Substitutions in a minibinder against a Cutibacterium avidum protein

The target, a Cutibacterium avidum protein annotated "Tat pathway signal sequence" (possibly one domain of it): MSVRHPAEWVEKPSHSKVFTKMFTDETGWMYIAGDYSDNTDPVLVHNRLEVRMTGNVDGFEAKGWDEITVKGAGEAVKCPFVFNREGKRAYGWWLIASLPAPIGGTSVVSINLLTEDTDFVDKVIPTMELHDQ

The starting minibinder, 93 residues long: SEKKIIKIKMLKIKDKLMKILKKYHPKMKSDLEALDYVVNRKAKGNDKVALRYLLQLIKAIIKEIKRNGLAKKSDKKDVKKLEKIAKELKKLI

Backbone model:
């Protein structure tokens, strides 16, 4: 899969075995899991992420999901959430996109911002593309 | 208590889902690995979040079985069993 980030964001080590790439300017963070799951159901992936985050991440609350279009995806969802980051309120989105059957496979882009900047997220979505490899 | 009853039902459903998921798992291997975590180590007792995951997992298994064309009698039986489990789960939410 491919996705664009702002040019001034720098790749830094990710401490997640699942989200192996991270880009940031220290005010926003983009985490990428290009091979998150082998299924074709992005809502199942959303629910799995919600289970892992609930009660484990301070102030975490999932805000549901909405269908979106991602190039190369059979199904995709945008999943807003909120949490606390270093004592401050932060805003998150999981952009979850699945290759259509029979190929399958689900990728996740996680975006964390210090403000509820939905316009930034909406500019990222059209840059996402899934590749059937 | 009601929480204890829900937990016992979820453990029974996990065992049933595990058997079916292993049979159809080529595209759901990661969900097979996560199922034990969701039921046994659910996020600090948030039963509704875990129940929603289980319900969506059943829907995904049914979708996978139907995509393979329901070629065997056991496939149709598995779908009916999963639909029954989904009805029981909805009562717990």
């Amino acid at each position: 899969m491919s996705v664009r980030h702002p040019a001034e964001w720098v790749e830094k080590p990710s401490h997640s075995k699942v989200f192996t790439k991270m880009f940031t300017d220290e005010t926003g963070w983009m985490y990428i899991a290009g091979d998150y799951s082998d299924n074709t159901d992005p809502v199942l992936v959303h629910n799995r992420l919600e289970v892992r985050m609930t009660g484990n991440v301070d102030g975490f609350e999932a805000k549901g999901w909405d269908e979106i279009t991602v190039k190369g995806a059979g199904e995709a969802v945008k999943c807003p959430f909120v949490f606390n980051r270093e004592g401050k309120r932060a805003y998150g989105w999981w952009l979850i996109a699945s290759l259509p059957a029979p190929i399958g496979g689900t990728s996740v882009v996680s975006i964390n911002l210090l403000t509820e900047d939905t316009d930034f997220v909406d500019k990222v979505i059209p840059t996402m593309e899934l590749h059937d490899q | 208590s009601e929480k204890k009853i829900i937990k016992i039902k979820m453990l029974k459903i996990k065992d049933k889902l595990m058997k079916i998921l292993k049979k159809y798992h080529p595209k759901m291997k990661s969900d097979l690995e996560a199922l034990d975590y969701v039921v046994n180590r659910k996020a600090k007792g948030n039963d509704k979040v875990a129940l929603r995951y289980l319900l969506q997992l059943i829907k995904a298994i049914i979708k996978e079985i139907k995509r393979n064309g329901l070629a065997k009698k056991s496939d149709k039986k598995d779908v009916k069993k999963l639909e029954k489990i989904a009805k029981e789960l909805k009562k717990l939410i």

The site on the target centered on a helical stretch presenting Val43, Leu44, Asn47, Arg48, Glu50, Val51 and Arg52. A loop from Tyr36 to Asp41, rich in polar and acidic residues, preceded it, and the loop of Thr54, Gly55 and Asn56 followed. Glu75, on a strand, and the loop from Ala101 to Ile103 completed the surface. The binder faced this site with its second and third helices and neighboring loops.

All structures and changes in binding described here were predicted by computation, and none was measured. Each trial made substitutions in the template, meaning the best binder so far, and was compared with it.

Trial 1. Ala34→Val/Arg52→Ala scored far below the template, which was retained. In the binder's second helix, Ala34 had rested against target Arg48, while in the third, Arg52 had formed a salt bridge with target Glu50. The variant could not be placed reliably on the target. A branched valine may have crowded a close approach, and alanine cannot pair with a carboxylate, but the two effects could not be separated.

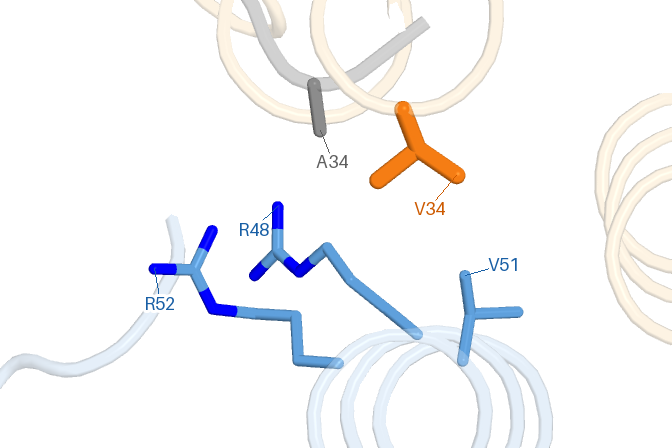
Ala34→Val beside target Arg48, Val51 and Arg52, with the old side chain in gray, the new one in orange and target residues in blue. Throughout, dashed lines are the polar contacts of just the one model drawn; the text follows the consensus of the predictions, so the two can differ.

Trial 2. With Val49→Ala, predicted binding was stronger, and the variant became the template. Binder Val49, early in the third helix, had lain against target Glu50 and Val51, whereas alanine kept only the contact with Glu50. Lost contact does not by itself explain an improvement. One possibility is that the smaller side chain let the helix sit more comfortably against the target.

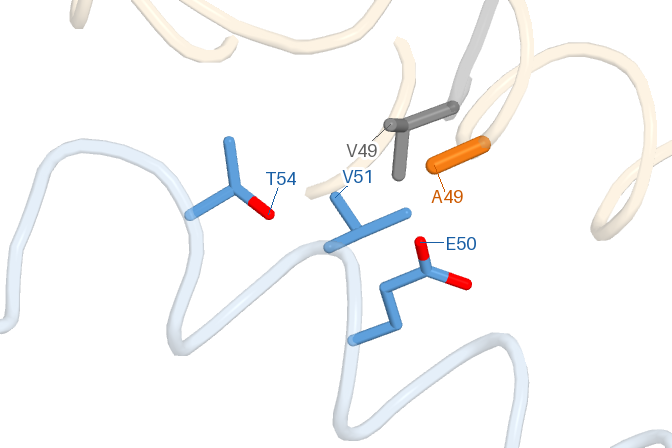
Val49→Ala with target Glu50, Val51 and Thr54.

Trial 3. Lys63→Arg made the design far less likely to bind, by the model, and was not kept. Binder Lys63, farther along the third helix, had made a salt bridge with target Glu75. No dependable complex emerged for the variant. Arginine preserves the positive charge, though in a larger and flatter group, and the contacts did not explain so large a drop.

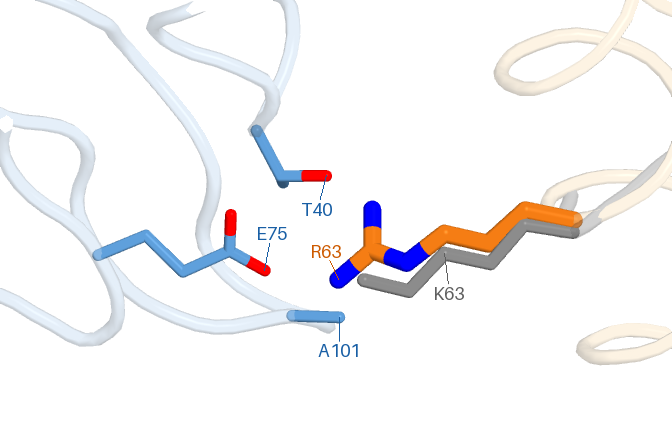
Lys63→Arg, drawn on the template's pose, with target Thr40, Glu75 and Ala101.

Trial 4. Met28→Trp/Gln56→Met scored below the template and was dropped. In the loop before the binder's second helix, Met28 had only grazed target Asp38 and Leu44, while tryptophan lay against Asp38 and Asn39. Binder Gln56, in the third helix, had hydrogen-bonded to target Asp41 and nestled against Asp41, Val43 and Leu44. Methionine touched only Val43, and the backbone hydrogen bond between binder Arg52 and target Asn47 also disappeared. Methionine has no amide to offer a carboxylate, which may have mattered, although the tryptophan could have contributed too.

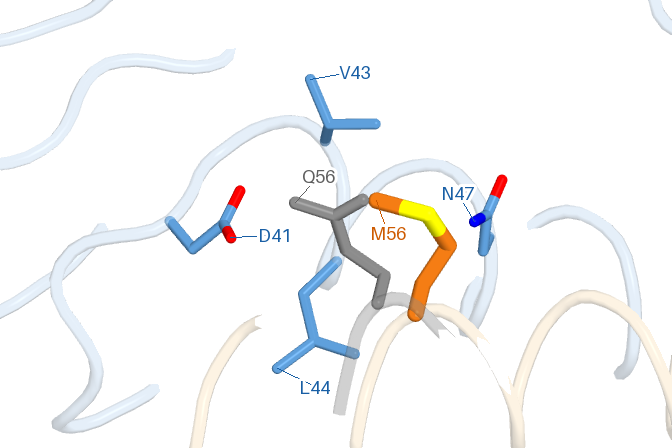
Gln56→Met with target Asp41, Val43, Leu44 and Asn47.

Trial 5. After Ala49→Phe, predicted binding was much weaker, so alanine stayed. Binder Ala49 had sat against target Glu50, and with an aromatic ring in its place the model found no convincing arrangement. Together with trial 2, this gave an order of alanine, then valine, then phenylalanine. The natural inference is that this position had little room.

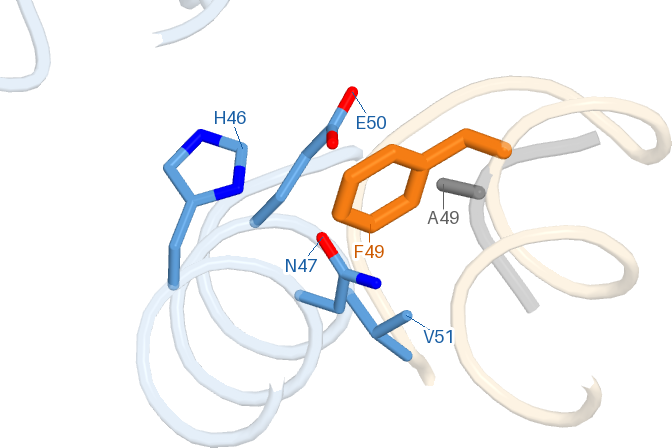
Ala49→Phe, drawn on the template's pose, with target His46, Asn47, Glu50 and Val51.

Trial 6. Lys29→Arg/Ser30→Lys left the design less likely to bind, by the model, and the template stood. At the start of the binder's second helix, the backbone of Lys29 had hydrogen-bonded to target Asp38, which Arg29 hardly reached. Binder Ser30 had made side-chain hydrogen bonds to target Ser37 and Arg48. Lys30 gave these up but kept a backbone bond to Arg48, lay along Ser37 and Asp38, and reached target Asp35 with a salt bridge and a hydrogen bond to its backbone. Lysine was a reasonable partner for this acidic loop, yet the new ion pair did not bring a net gain.

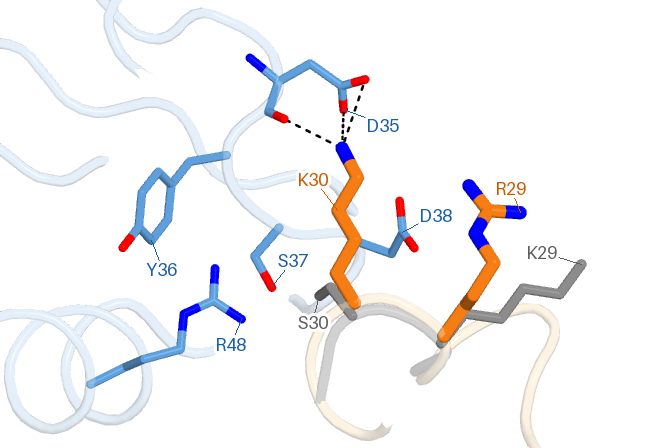
Lys29→Arg/Ser30→Lys with target Asp35, Tyr36, Ser37, Asp38 and Arg48.

Trial 7. Ala60→Ser scored above the template and replaced it. Binder Ala60, in the third helix, had made only glancing contact with target Asp41 and Leu44, whereas serine settled against Asp41. A small hydroxyl-bearing side chain plausibly suits the neighborhood of a carboxylate better than a methyl group does. Elsewhere, binder Met28 came against target Asn39, binder Arg41 met target Val51, and the hydrogen bond to target Ser37 passed from binder Ser30 to Asp31.

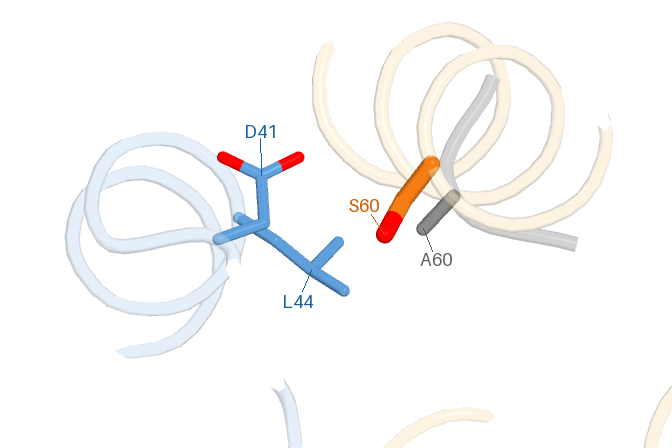
Ala60→Ser with target Asp41 and Leu44.

Trial 8. For Ala50→Ile/Lys63→Arg, predicted binding was stronger, and both were carried forward. In the binder's third helix, Ile50 only brushed target Val51, as alanine had. Arg63 kept the salt bridge to target Glu75 and added hydrogen bonds to the side chain and backbone of target Thr40, as a guanidinium group with its several donors can. Binder Asn46 gained a hydrogen bond to target Thr54, while binder Tyr37 left target Val51. The same arginine had scored far below its template in trial 3, so its effect seemed to depend on context, which now included Ile50 and Ser60.

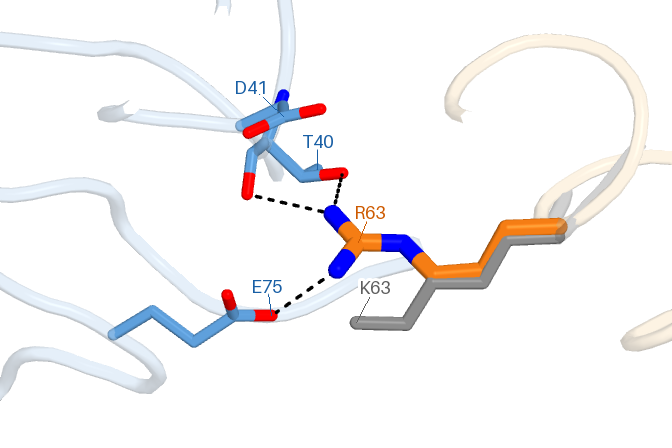
Lys63→Arg with target Thr40, Asp41 and Glu75.

Trial 9. Tyr37→Phe/Arg41→Asn made the design more likely to bind, by the model, and this became the template. Binder Tyr37, in the second helix, had leaned on target Arg52, but phenylalanine found no lasting partner. In the following loop, binder Arg41 had by now no consistent contact, and asparagine lightly touched target Val51, Arg52 and Asn56. The backbones of binder Lys29 and Ser30 gained hydrogen bonds to target Asp38, although binder Asp31 drew close to that like charge and binder Asn46 lost its bond to target Thr54. Removing a positive charge near target Arg52 may have helped, but the direct contacts explained little.

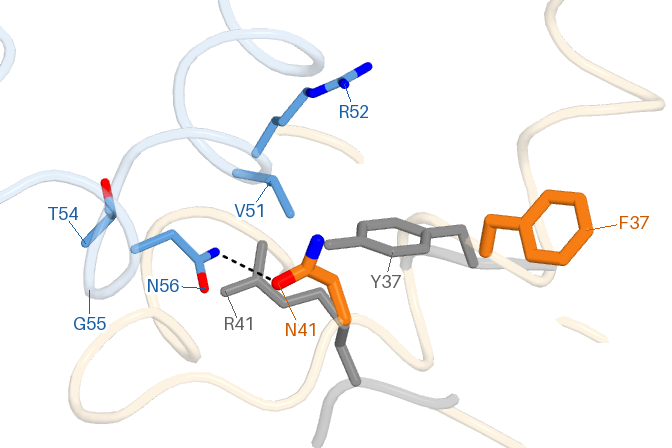
Tyr37→Phe/Arg41→Asn with target Val51, Arg52, Thr54, Gly55 and Asn56.

Trial 10. Lys27→Pro/Gln56→Arg scored far below the template and was discarded. Binder Lys27, in a loop, had hydrogen-bonded to the backbone of target Pro102, and binder Gln56 had been fitted among target Asp41, Val43 and Leu44. The variant's placement was too uncertain to read contacts from. Proline removes the donor and restricts the backbone, while arginine is longer than glutamine and charged, so either could have been responsible.

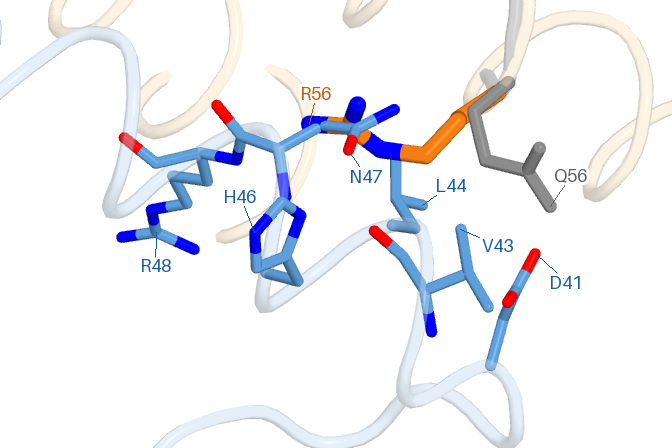
Gln56→Arg, drawn on the template's pose, with target Asp41, Val43, Leu44, His46, Asn47 and Arg48.

Trial 11. With Ser30→Lys/Gln56→Arg, predicted binding was far weaker, and neither was kept. Binder Ser30 had touched target Ser37 and hydrogen-bonded to Arg48 and, through its backbone, to Asp38. Lys30 merely lay against Arg48. Binder Arg56 abandoned the glutamine's site at target Asp41, Val43 and Leu44 for a salt bridge with Glu50, and binder Ala43 lost touch with target Gly55. Such a change of partners suggested that the whole binder had shifted.

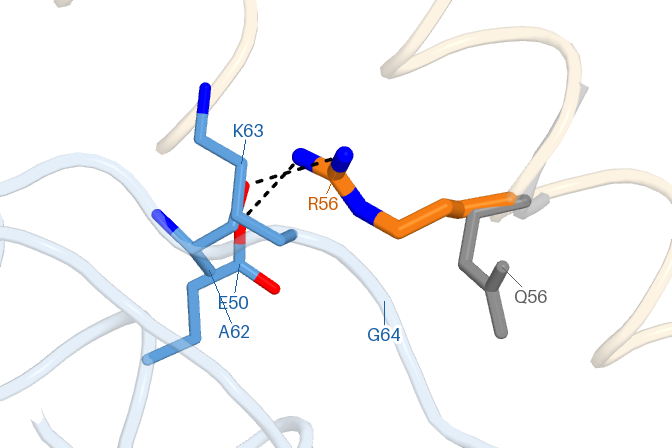
Gln56→Arg, with the template laid onto the variant's pose, near target Glu50, Ala62, Lys63 and Gly64.

Trial 12. Ser30→Lys alone scored about level with the template, which stayed in place. The lysine lost serine's hydrogen bond to target Arg48 but kept the backbone bond to Asp38, ran along Ser37 and Asp38, and again engaged the side chain and backbone of Asp35. Binder Asp31 also came against target Asn39. The exchange appeared to be an even one. This pointed to Arg56 as the main cause of the drop in trial 11 and, less firmly because the template differed, to Arg29 in trial 6.

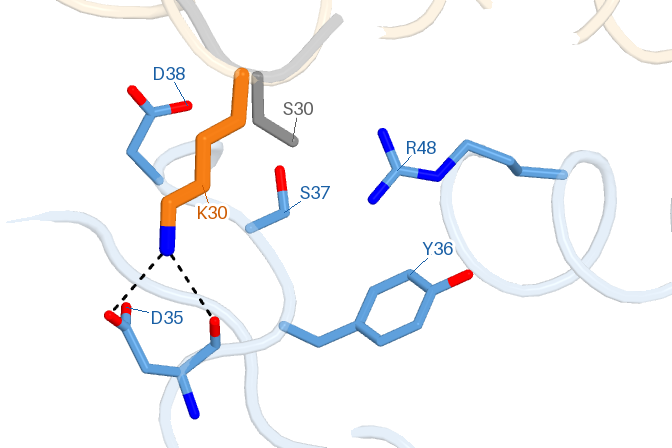
Ser30→Lys with target Asp35, Tyr36, Ser37, Asp38 and Arg48.

Trial 13. The reversion Asn41→Arg was less likely to bind, by the model, so asparagine remained. Its light contacts with target Val51, Arg52 and Asn56 gave way to no stable contact. Binder Met28 gained target Asn39, but binder Ser30 lost its backbone bond to target Asp38, binder Ala43 left target Gly55, and binder Gln56 no longer lay snugly against target Asp41. This isolated a benefit of Asn41, perhaps because a short, neutral side chain sits more easily near target Arg52. The separate worth of binder Phe37 remained unknown.

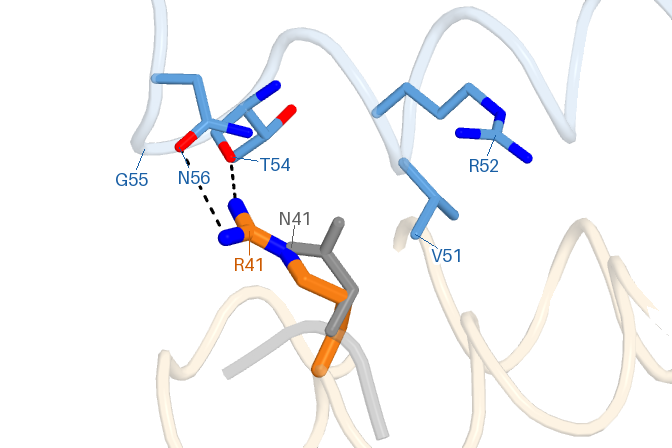
Asn41→Arg with target Val51, Arg52, Thr54, Gly55 and Asn56.

Trial 14. Arg52→Ile/Glu64→Met fell far below the template and was set aside. In the binder's third helix, Arg52 had supplied the salt bridge to target Glu50 and a backbone hydrogen bond to Asn47, whereas Glu64 had scarcely met target Thr40. No trustworthy complex was obtained. As in trial 1, removal of the arginine accompanied a large drop. That suggested the ion pair mattered, although each trial carried a second substitution.

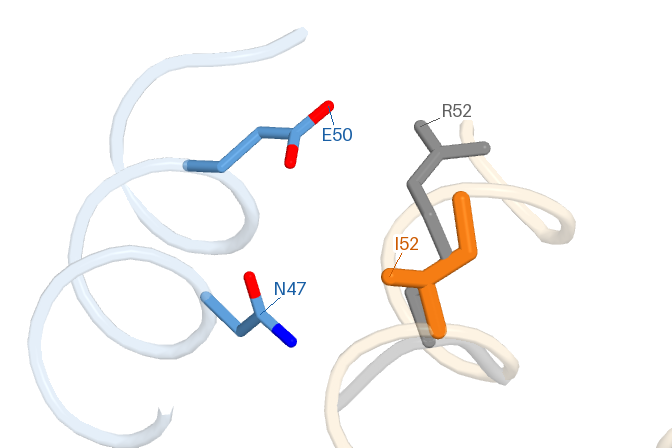
Arg52→Ile, drawn on the template's pose, with target Asn47 and Glu50.

Trial 15. Tyr53→Lys gave much weaker predicted binding and was rejected. Binder Tyr53, in the third helix, had spread its ring over target Leu44, Asn47 and Arg48, and the lysine variant had no well-defined position on the target. A flexible, charged chain probably could not replace that broad surface, and it would also bring a positive charge toward target Arg48.

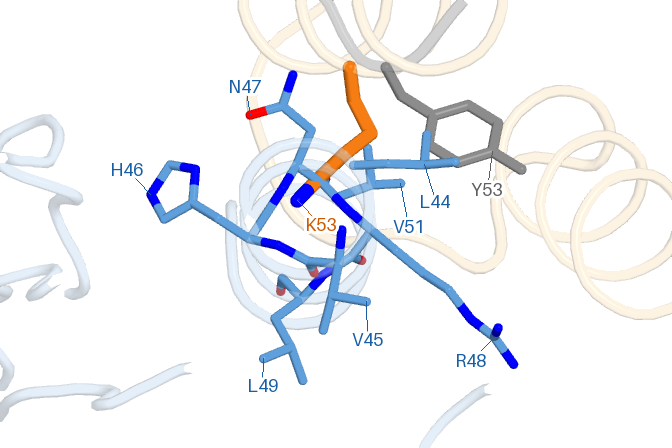
Tyr53→Lys, drawn on the template's pose, with target Leu44, Val45, His46, Asn47, Arg48, Leu49 and Val51.

Trial 16. Tyr53→Phe scored below the template, and tyrosine was kept. Phenylalanine covered the same target residues, Leu44, Asn47 and Arg48. However, binder Lys29 and Ser30 lost their backbone bonds to target Asp38, and binder Asp31 moved away from that residue. The ring seemed sufficient to preserve the complex, but tyrosine's hydroxyl made no identified hydrogen bond, so its advantage was not directly explained.

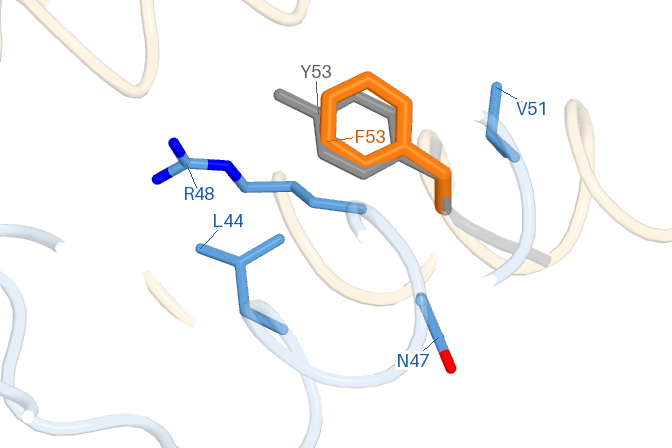
Tyr53→Phe with target Leu44, Asn47, Arg48 and Val51.

Trial 17. Predicted binding was weaker after the reversion Ile50→Ala, which was not adopted. In this template, binder Ile50 lay properly against target Val51, which alanine only skimmed. Binder Met28 gained target Asn39, while binder Ser30 lost its backbone bond to target Asp38 and binder Ala43 left target Gly55. The result supported a contribution from isoleucine itself, plausibly through hydrophobic contact with the valine.

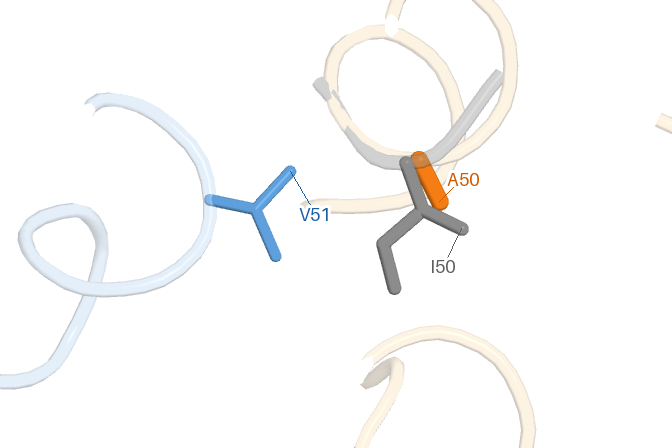
Ile50→Ala with target Val51.

Trial 18. Ala43→Glu/Arg63→Ala made the design less likely to bind, by the model, and the template was unchanged. Binder Ala43, in the loop between the second and third helices, had sat against target Gly55, and glutamate touched Asn56 instead. Binder Ala63 had no persistent contact, giving up arginine's bonds to target Thr40 and Glu75. Binder Ser60 also lost the hydrogen bond it had made to target Asp41 in this template. The loss of this polar network was a plausible cause, but the glutamate could not be excluded.

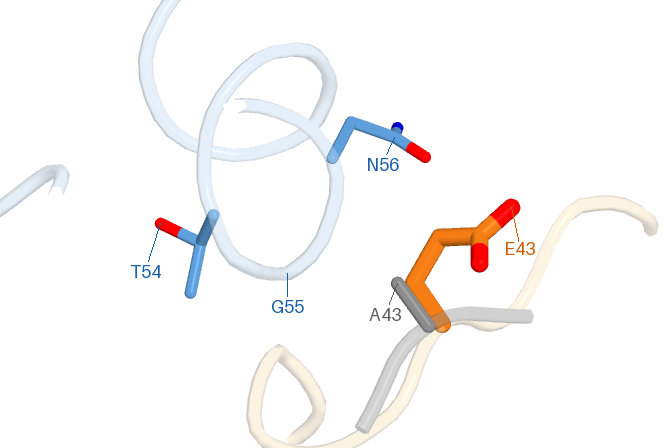
Ala43→Glu with target Thr54, Gly55 and Asn56.

The best design overall was the one from trial 9, carrying Tyr37→Phe/Arg41→Asn/Val49→Ala/Ala50→Ile/Ala60→Ser/Lys63→Arg. It scored far above the starting design, and its interface was predicted with confidence.

The final sequence: SEKKIIKIKMLKIKDKLMKILKKYHPKMKSDLEALDFVVNNKAKGNDKAILRYLLQLIKSIIREIKRNGLAKKSDKKDVKKLEKIAKELKKLI

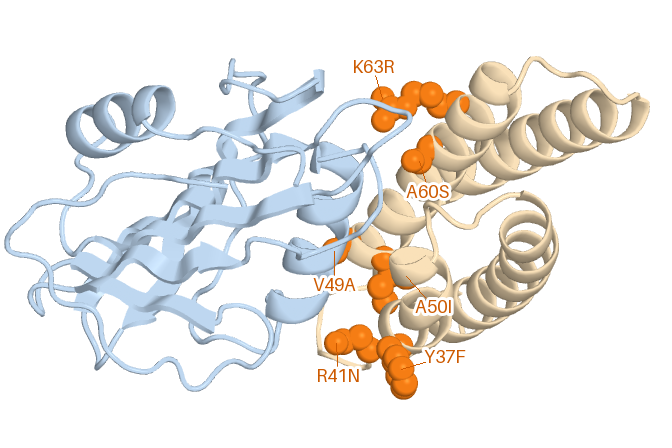
The whole final complex, with the target in pale blue, the binder in pale orange and the side chains that differ from the start as orange spheres.

Against this target, the predictions favored an interface carried mainly by the binder's third helix. Position 53 preferred an aromatic ring, best of all tyrosine, over target Leu44, Asn47 and Arg48, with binder Leu57 also covering Leu44. Position 49 did best as a small residue beside target Glu50, and position 50 as a larger hydrophobic one against target Val51. Around target Asp41, the favored partners were the neutral hydrogen-bonding side chains of binder Gln56 and Ser60. Binder Arg52 paired with target Glu50, and binder Arg63 with target Glu75 and Thr40, although the first was never tested alone and the second depended on context. At the edges, binder position 41 favored asparagine, and position 30 accepted serine or lysine.

The predictions argued against bulk at binder position 49, lysine at 53, arginine at 41 or 56 and, more tentatively, removal of the positive charge at 52 or 63. They also gave no reason to chase salt bridges for their own sake, since new ones to target Asp35 and Glu50 came without any predicted gain.